The target is FlbT, a flagellar biosynthesis repressor from Hyphomicrobiales; proteins of this family hold back flagellin production in bacteria.

The target's sequence: MNITLRAGEKLYINGAVIRIDRKATIELLNDVTFLLENHVMQVDQATTPLRQIYFAVQVALMDPSSTETALSLSRRLIEGALQVFQNPAVLAGLKTVATQVERSRNFEALKTLRGMFPLEAAEMAGAPPSSPQHAA

The site lies mostly on helices. Its greasy part includes V43, F55, V59, A70, L73, L77 and V84, with P49 and G80 among them. Polar and charged residues are interspersed: Q52, S65, S66, T69, S72, R76 and Q83, with T47 and D63 in loops. A binder here needs side chains that cover the greasy patches and others that satisfy the polar groups.

The starting binder is a 69-residue miniprotein that meets this site with its first and third helices.

The starting binder's sequence: MRKSFLEFFKFIRIIIIALVKGDISKEEVEEMAKKYLKSTGGDDSDSSDVEFLFEVVDDFYKILKKFKK

Predicted structure:
């Protein structure tokens, strides 16, 4: 797999943080999970329950010294989120994320969470789906 | 209950914003958490809900002091 990085762009891979000083293409010769800078959630974007979980999990990847704190936080936030949402797809996704985090599949957990953001937005904006407006 | 967890995440957003601005101490964060508990049903603190809140708040404080942007 080839990754093209812009000058100054960061790549998070396997506990390393790599910054490229010039545009470069890196070829990954084996299966490895990585986090590109454009998939990094800024702290001011952590505005919803799922985005707060996302931020906590990504900290575990970006800062090895904070890994245990970040994973502990993510587990607590997942517990809270399971009490908030009613959409079965969101609840199933949260359970998947919890399993992925427990198995140290943190990159995959972030991907799962990104896929859930549209479902979260729909539930929070138009919740609940059983409203007469939705039924009609 | 479930409403309280939605309010909990709203409170966490407020904490995140305050910590990003870099203007509050750990003591101020704890004071905000105490005020939140009073607003959601008094300072009845006999449950794991209080411990849960302070554990989350403390973890965010530790993390966000490293990620000030």
């Amino acid at each position: 797999m080839n990754i093209t990085l812009r000058a100054g762009e960061k790549l998070y891979i396997n506990g390393a943080v790599i910054r490229i000083d010039r545009k470069a293409t890196i070829e990954l010769l084996n299966d490895v999970t990585f986090l590109l800078e454009n998939h990094v959630m800024q702290v001011d974007q952590a505005t919803t329950p799922l985005r707060q979980i996302y931020f906590a999990v990504q900290v575990a990847l970006m800062d090895p010294s904070s890994t245990e704190t970040a994973l502990s936080l993510s587990r607590r936030l997942i517990e809270g989120a399971l009490q908030v949402f009613q959409n079965p797809a969101v609840l199933a996704g949260l359970k998947t994320v919890a399993t992925q985090v427990e198995r140290s599949r943190n990159f995959e957990a972030l991907k799962t969470l990104r896929g859930m953001f549209p479902l979260e937005a729909a539930e929070m904006a138009g919740a609940p789906p059983s409203s007469p407006q939705h039924a009609a | 209950m479930r409403k309280s967890f939605l309010e909990f995440f709203k409170f966490i957003r407020i904490i995140i914003i305050a910590l990003v601005k870099g203007d509050i101490s750990k003591e101020e964060v704890e004071e905000m958490a105490k005020k939140y508990l009073k607003s959601t049903g008094g300072d009845d603190s006999d449950s794991s809900d209080v411990e849960f809140l302070f554990e989350v708040v403390d973890d965010f404080y530790k993390i966000l002091k490293k990620f000030k942007k």

All structures and outcomes described here were computed, not measured, and whether any of these designs really binds is unknown. Each trial edited the best design so far; an edit was carried forward only if the new design was predicted to be better.

### Trial 1: I63V and K69S

I63V and K69S were made together, and the pair was expected to hurt. Binder residue 63 sits on helix 3, where isoleucine packed against the target's V59, T69 and A70. Valine kept only V59. Residue 69, at the binder's tail, had no steady contact before or after. The smaller side chain at 63 probably covered less of the greasy surface, though the two edits were not separated. Neither was kept.

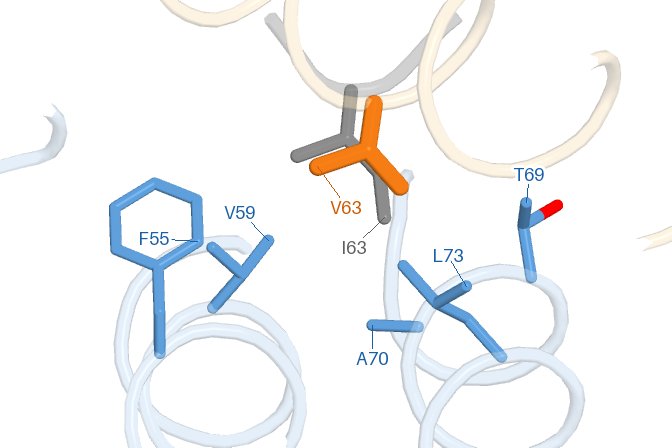
Close-up of I63V, with the old side chain in gray, the new one in orange and target residues including V59, T69 and A70 in blue. These views use one predicted model apiece and draw its polar contacts as dashes; the discussion ignores those that don't recur across predictions.

### Trial 2: D59T

The single edit D59T brought a predicted loss, so D59 stayed. On helix 3, this aspartate packed on the target's T69 and L73 and formed a salt bridge with R76. The threonine variant gave no pose reliable enough to read, so its contacts are unknown. Threonine is polar but uncharged and cannot form that salt bridge, which may be part of the reason.

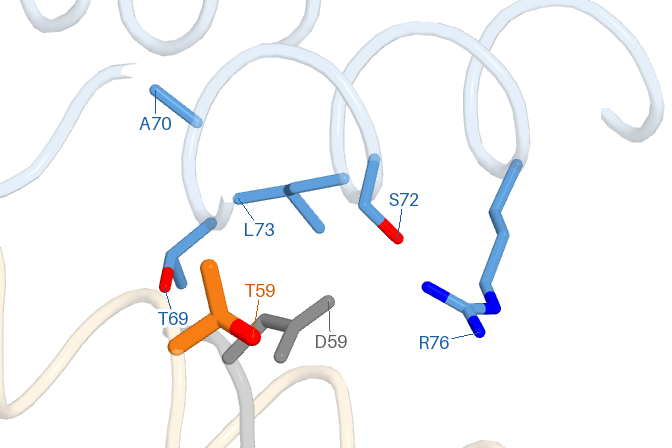
Close-up of D59T, the variant laid onto the earlier design's pose, with target residues including T69, L73 and R76.

### Trial 3: V56F and F67M

V56F and F67M, both on helix 3, were tried as a pair: a large predicted loss, and both were dropped. V56 had packed on the target's L73 and R76, and F67 on V59. No trustworthy pose came back for the variant. One edit put a bulky ring where a small side chain had been, and the other removed a ring; either could have done the harm, and this trial cannot say which.

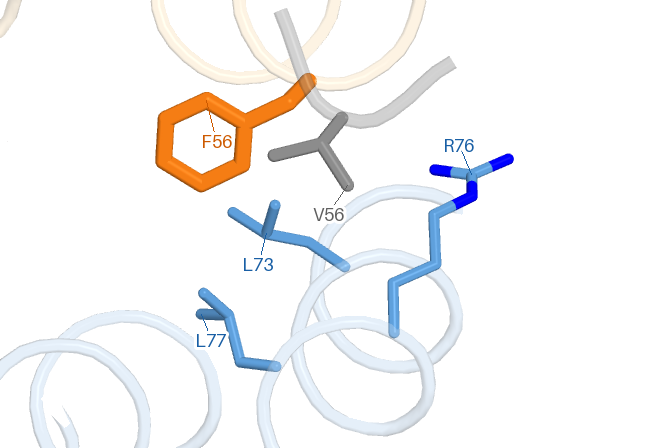
Close-up of V56F, with target residues L73, R76 and L77.

### Trial 4: I12N and E55V

I12N on helix 1 was combined with E55V on helix 3, and together they were expected to hurt. The best design so far kept I12, which packed on the target's Q52, and E55, which packed on R76 and formed a salt bridge with it. The variant's pose was too uncertain to interpret. Valine has no charge to offer R76, and asparagine is far less greasy than isoleucine, so each edit is a plausible culprit.

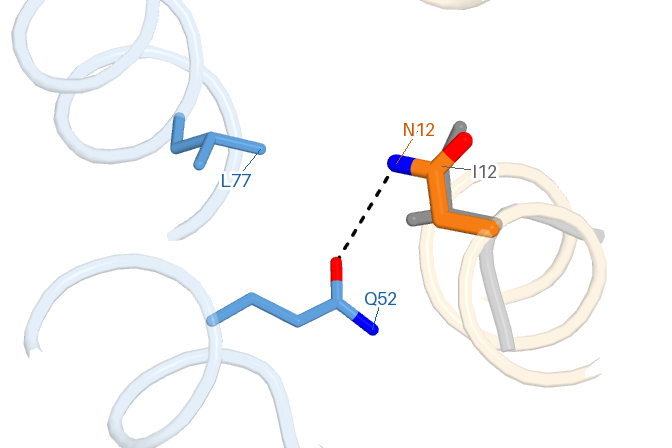
Close-up of I12N, with target residues Q52 and L77.

### Trial 5: I12M

I12M, made alone, was also a predicted loss, and I12 was retained. Isoleucine packed on the target's Q52, whereas methionine had only marginal contact with it. Two other binder residues, F9 and F60, picked up packing on Q52, but that did not rescue the design. Methionine is greasy too, so greasiness alone does not seem to be enough at this position.

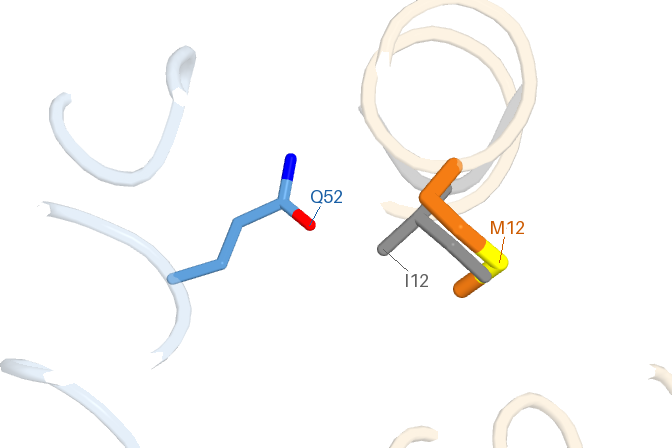
Close-up of I12M, with target residue Q52.

### Trial 6: F52W

F52W was expected to help, and by a large margin, so it was carried forward. Residue 52 opens the binder's contact along helix 3. Phenylalanine had packed on the target's R76. Tryptophan kept that packing, added G80, and made a hydrogen bond to the backbone of R76. Nearby, V56 gained packing on L77, and K66 gained a hydrogen bond to the backbone of S65. Tryptophan is larger than phenylalanine and can hydrogen-bond through its side chain, which probably accounts for much of the gain.

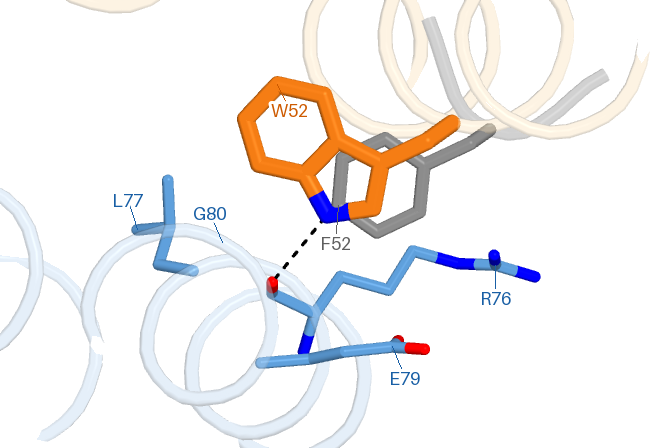
Close-up of F52W, with target residues including R76 and G80.

### Trial 7: R13L and V56L

With W52 now in place, R13L on helix 1 and V56L on helix 3 were tried together. The result was a large predicted loss, and neither edit was kept. R13 had packed on the target's T47, and V56 on L73, R76 and L77. The variant's pose could not be read with confidence. Leucine is bulkier than valine and may have crowded position 56, but the loss of R13's charge came at the same time.

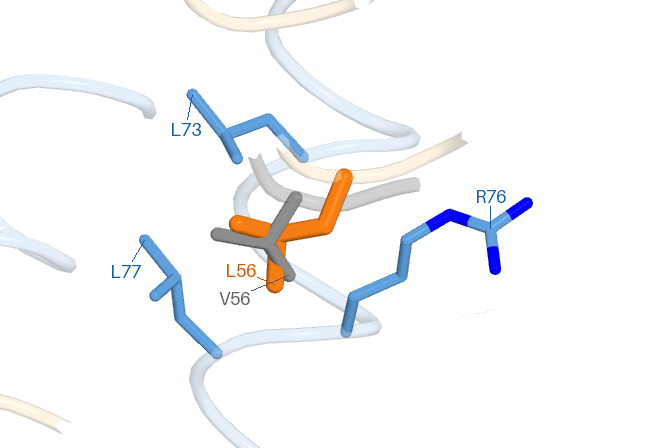
Close-up of V56L, with target residues L73, R76 and L77.

### Trial 8: W52Q

Replacing the binder's tryptophan in W52Q was expected to hurt badly, so W52 stayed. The tryptophan's packing on the target's R76 and G80 and its hydrogen bond to the backbone of R76 all disappeared; the new glutamine held no steady contact. V56 also lost L77, K62 lost T69, and K66 lost its bond to the backbone of S65. Glutamine can hydrogen-bond, but it lacks the broad aromatic surface, which seems to be needed here.

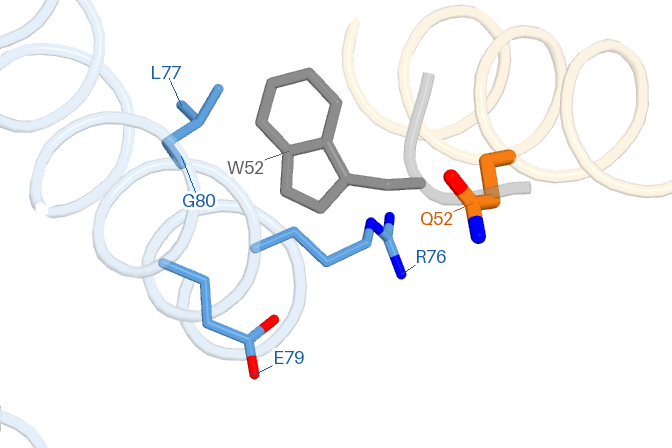
Close-up of W52Q, with target residues including R76 and G80.

### Trial 9: R2E

R2E, in the loop ahead of helix 1, carried a large predicted loss and was set aside. In the best design so far, R2 both packed on the target's Q83 and hydrogen-bonded to it. Glutamate still packed there, but without the hydrogen bond, and K62 lost its packing on T69. The edit also reversed the charge. These modest changes in contact do not fully explain so large a drop.

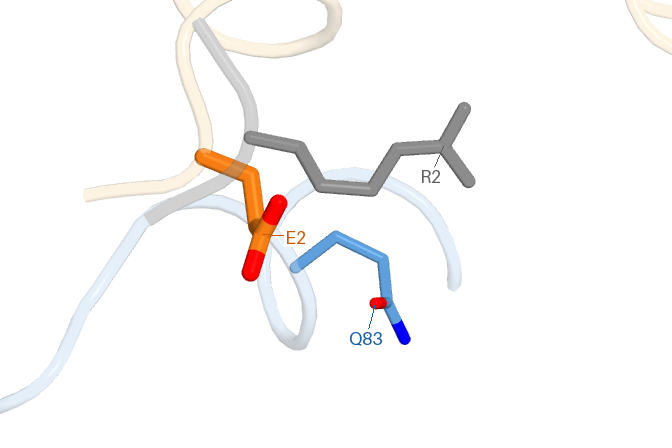
Close-up of R2E, with target residue Q83.

### Trial 10: F60A

F60A was expected to hurt severely, and F60 was kept. This helix 3 phenylalanine packed on the target's L73 and L77, two of the site's greasy residues. The alanine variant yielded no dependable pose. Alanine is much smaller than phenylalanine, so it probably left that greasy surface poorly covered.

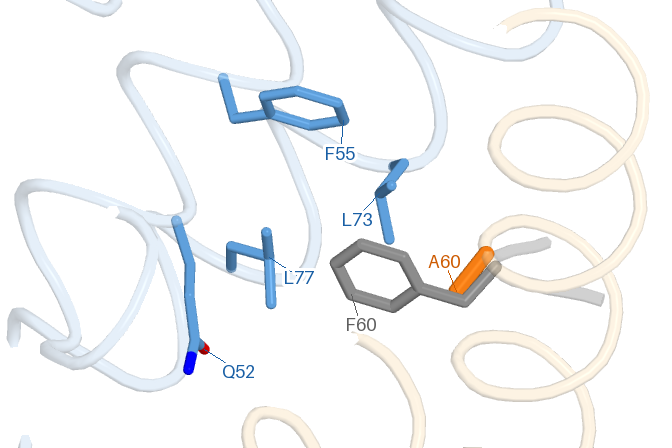
Close-up of F60A, with target residues including L73 and L77.

### Trial 11: K62L

K62L left the prediction essentially unchanged, and the best design so far kept its lysine. Both side chains packed on the target's T69. The one recorded cost was elsewhere: K66 lost its hydrogen bond to the backbone of S65. Since no partner for the lysine's charge was seen, exchanging it for a greasy side chain may simply have mattered little.

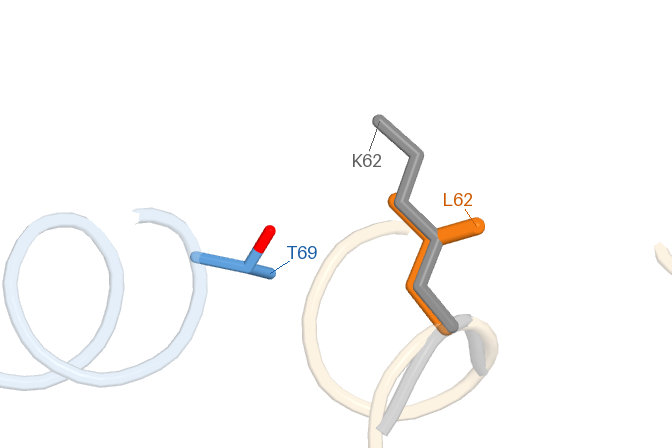
Close-up of K62L, with target residue T69.

### Trial 12: L19I and D59E

L19I on helix 1 and D59E on helix 3 were made together, giving a predicted gain, and both were carried forward. Residue 19 had no steady target contact either way. At 59, aspartate had packed on the target's T69 and L73. Glutamate kept both and added packing on S72, hydrogen bonds to S72 and to the backbone of L73, and a salt bridge with R76. I63 gained L73, while L64 lost V43. Glutamate's longer acidic side chain probably helped, though L19I was not tested apart from it.

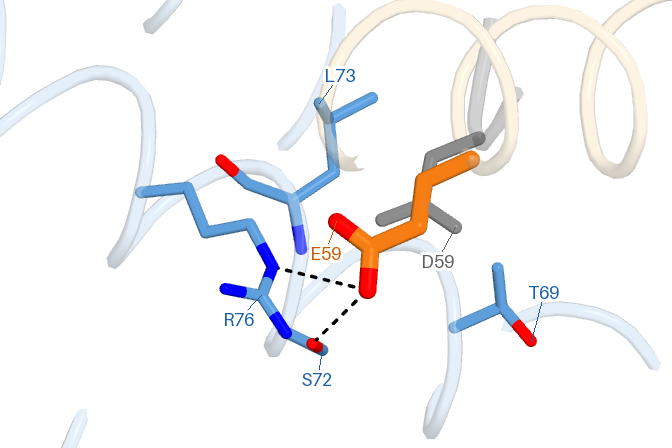
Close-up of D59E, with target residues T69, S72, L73 and R76.

### Trial 13: F9Y and E59F

F9Y and E59F, tried as a pair, were a large predicted loss, and both were rejected. On helix 1, F9 had packed on the target's P49, L77, G80, A81 and V84. Tyrosine kept P49, added T48 and lost the rest; the residue's backbone hydrogen bond to Q52 survived. At 59, phenylalanine packed on V59, T69, A70 and L73, but the polar bonds and the salt bridge with R76 were gone. The whole binder shifted, so the harm cannot be assigned to either edit.

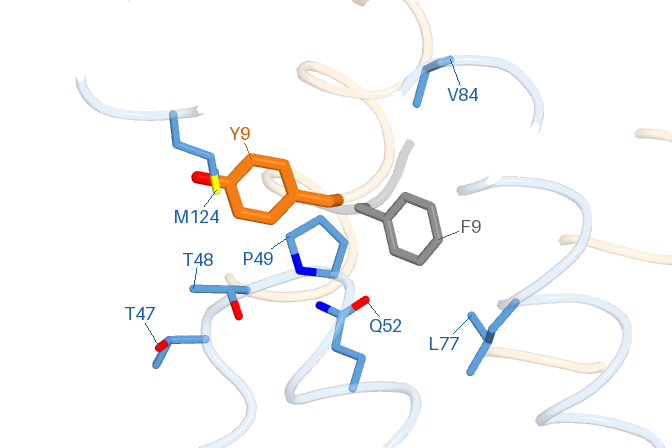
Close-up of F9Y, with target residues including P49, Q52, L77 and V84.

### Trial 14: E59L

E59L on its own was expected to hurt badly, so E59 remained. Leucine packed on the target's V59, S66, T69 and A70, but every polar link from E59 to S72, L73 and R76 was lost. The binder moved again, and W52 exchanged its bond to the backbone of R76 for one to S72 and lost G80. A greasy side chain found greasy neighbors here, yet probably could not replace what a polar one offered.

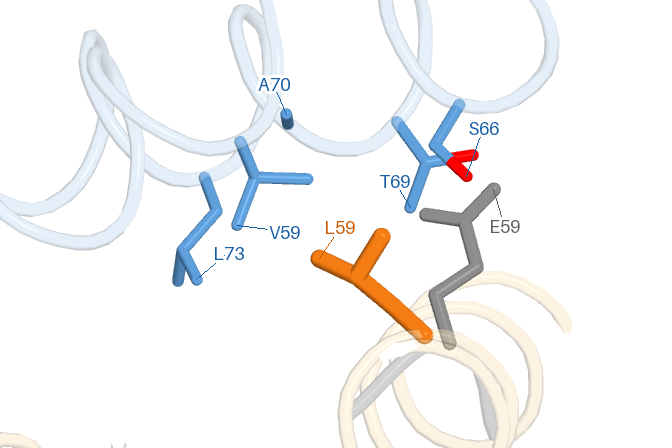
Close-up of E59L, the old binder laid onto the new pose, with target residues including V59, S66, T69 and A70.

### Trial 15: E59N

E59N made next to no difference to the prediction, and E59 was retained. Asparagine still packed on the target's T69 and L73, but the contact with S72, the hydrogen bonds and the salt bridge with R76 were missing. V56 also lost its packing on R76. The contacts alone do not explain why so little was lost. The result does suggest that a negative charge at 59 is not essential, while a polar side chain may still suit the position.

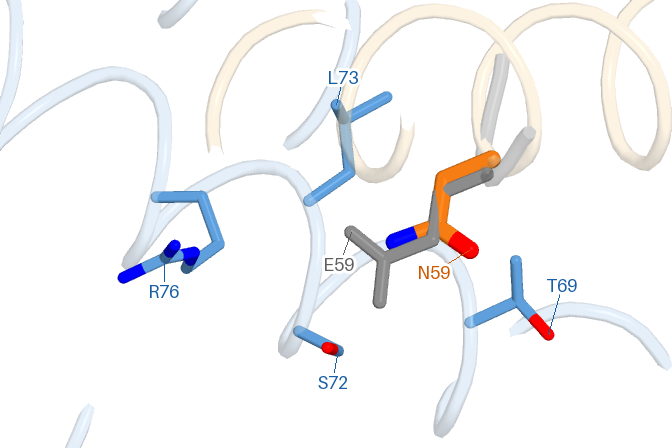
Close-up of E59N, with target residues T69, S72, L73 and R76.

### Trial 16: I16K and W52F

I16K on helix 1 was paired with W52F on helix 3, for a predicted loss; neither was adopted. I16 had packed on the target's Q52. Lysine instead hydrogen-bonded to Q52 and to the backbone of A46, and packed on V43. The binder's K21 also gained a salt bridge with the target's D44. At 52, phenylalanine kept R76 but lost G80 and the hydrogen bond. The new polar contacts on helix 1 apparently did not make up for losing tryptophan, though the edits were not tested separately.

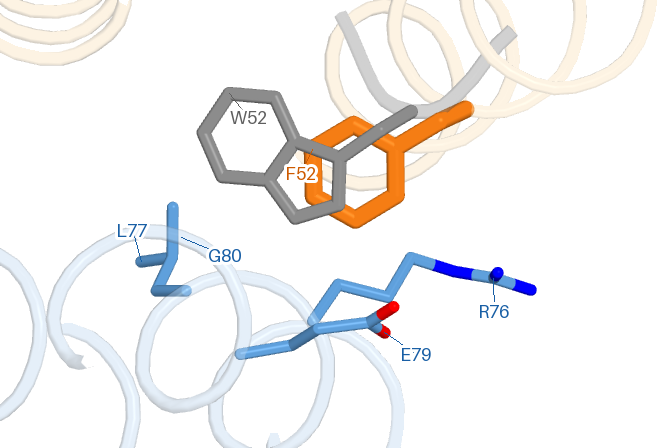
Close-up of W52F, with target residues including R76 and G80.

### Trial 17: E59P

E59P was expected to hurt by a wide margin, and E59 stayed once more. Proline packed only on the target's L73, with all of glutamate's polar links gone. K62 lost T69 and I63 lost L73, while L64 gained V43. Proline is a poor fit within a helix, so it probably disturbed helix 3 as well as removing a useful side chain.

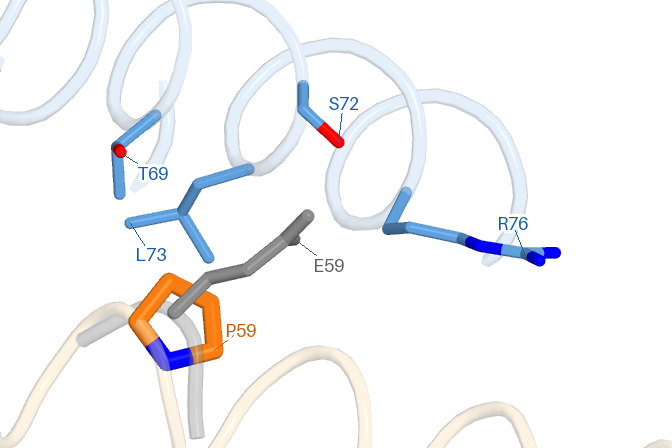
Close-up of E59P, with target residues T69, S72, L73 and R76.

### Trial 18: F60P

F60P, one position along, was another large predicted loss, and F60 was kept. The phenylalanine's packing on the target's L73 and L77 was at stake, but the variant's pose was too doubtful to show what replaced it. Proline both removes the aromatic ring and tends to disrupt a helix; this trial cannot tell the two effects apart.

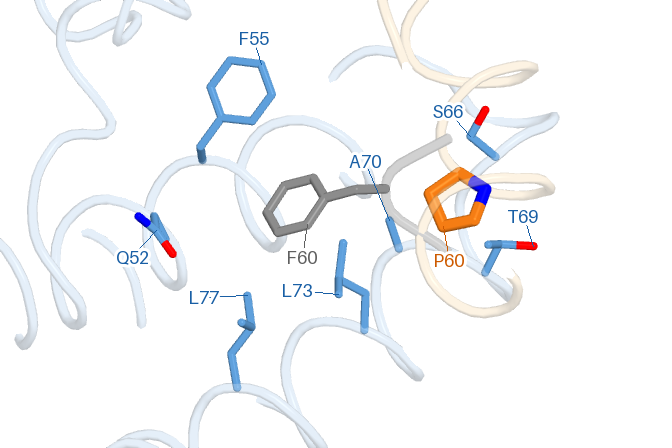
Close-up of F60P, the variant laid onto the earlier design's pose, with target residues including L73 and L77.

### Trial 19: L6F and R13L

L6F and R13L, both on helix 1, were tested together and brought a predicted loss, so neither was kept. Phenylalanine at 6 held on to the target's V84 and added M124. Leucine at 13 packed on T47, just as arginine had. Nothing in these contacts explains the decline, and the trial does not show which edit was responsible.

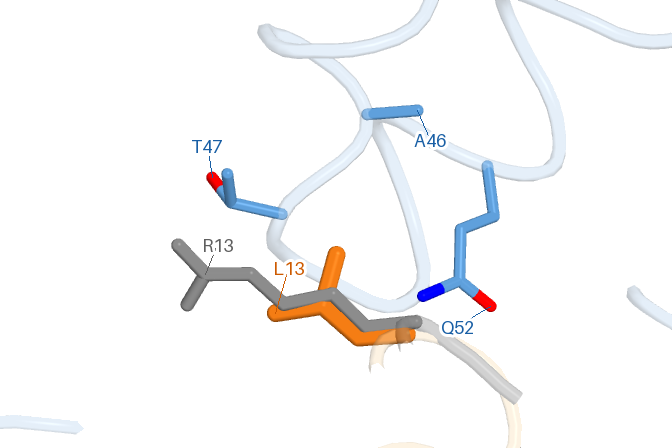
Close-up of R13L, with target residues A46, T47 and Q52.

### The best design overall

The best design was the one reached in trial 12. It differs from the start by F52W, L19I and D59E, and is predicted to be a far better binder than the starting design.

The final binder's sequence: MRKSFLEFFKFIRIIIIAIVKGDISKEEVEEMAKKYLKSTGGDDSDSSDVEWLFEVVDEFYKILKKFKK

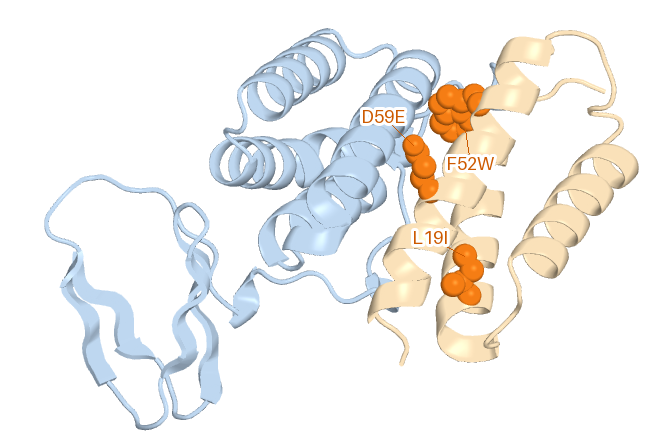
The whole final complex, with the target in pale blue, the binder in pale orange and the side chains that differ from the start as orange spheres.

### What this target wants from a binder

The predictions favor a binder whose third helix carries much of the interface. At 52 they favor tryptophan, which covers the target's R76 and G80 and hydrogen-bonds to the backbone of R76. Phenylalanine did less well and glutamine much worse. At 60 they favor phenylalanine against L73 and L77; alanine and proline both fared badly.

Position 59, beside T69, S72, L73 and R76, appears to want a polar side chain. Glutamate came with a gain, though L19I accompanied it, and asparagine did about as well. Not every polar residue suits, since threonine was worse than aspartate. Leucine and proline are best avoided, and probably phenylalanine too, though it was tried only alongside F9Y.

Elsewhere the guidance is softer. Isoleucine at 12 outdid methionine, and arginine at 2 far outdid glutamate. Lysine and leucine looked interchangeable at 62. Keeping valine at 56, isoleucine at 63, glutamate at 55 and phenylalanine at 9 and 67 is consistent with the predictions, but changes there were tested only in pairs. The same doubt covers 6, 13 and 16.

Two broader lessons follow. Added contacts did not guarantee a better prediction, as the lysine at 16 and the phenylalanine at 6 showed in their pairs. And the site is not uniformly greasy: the predictions favor large aromatic side chains at 52 and 60, with a well-chosen polar one between them at 59.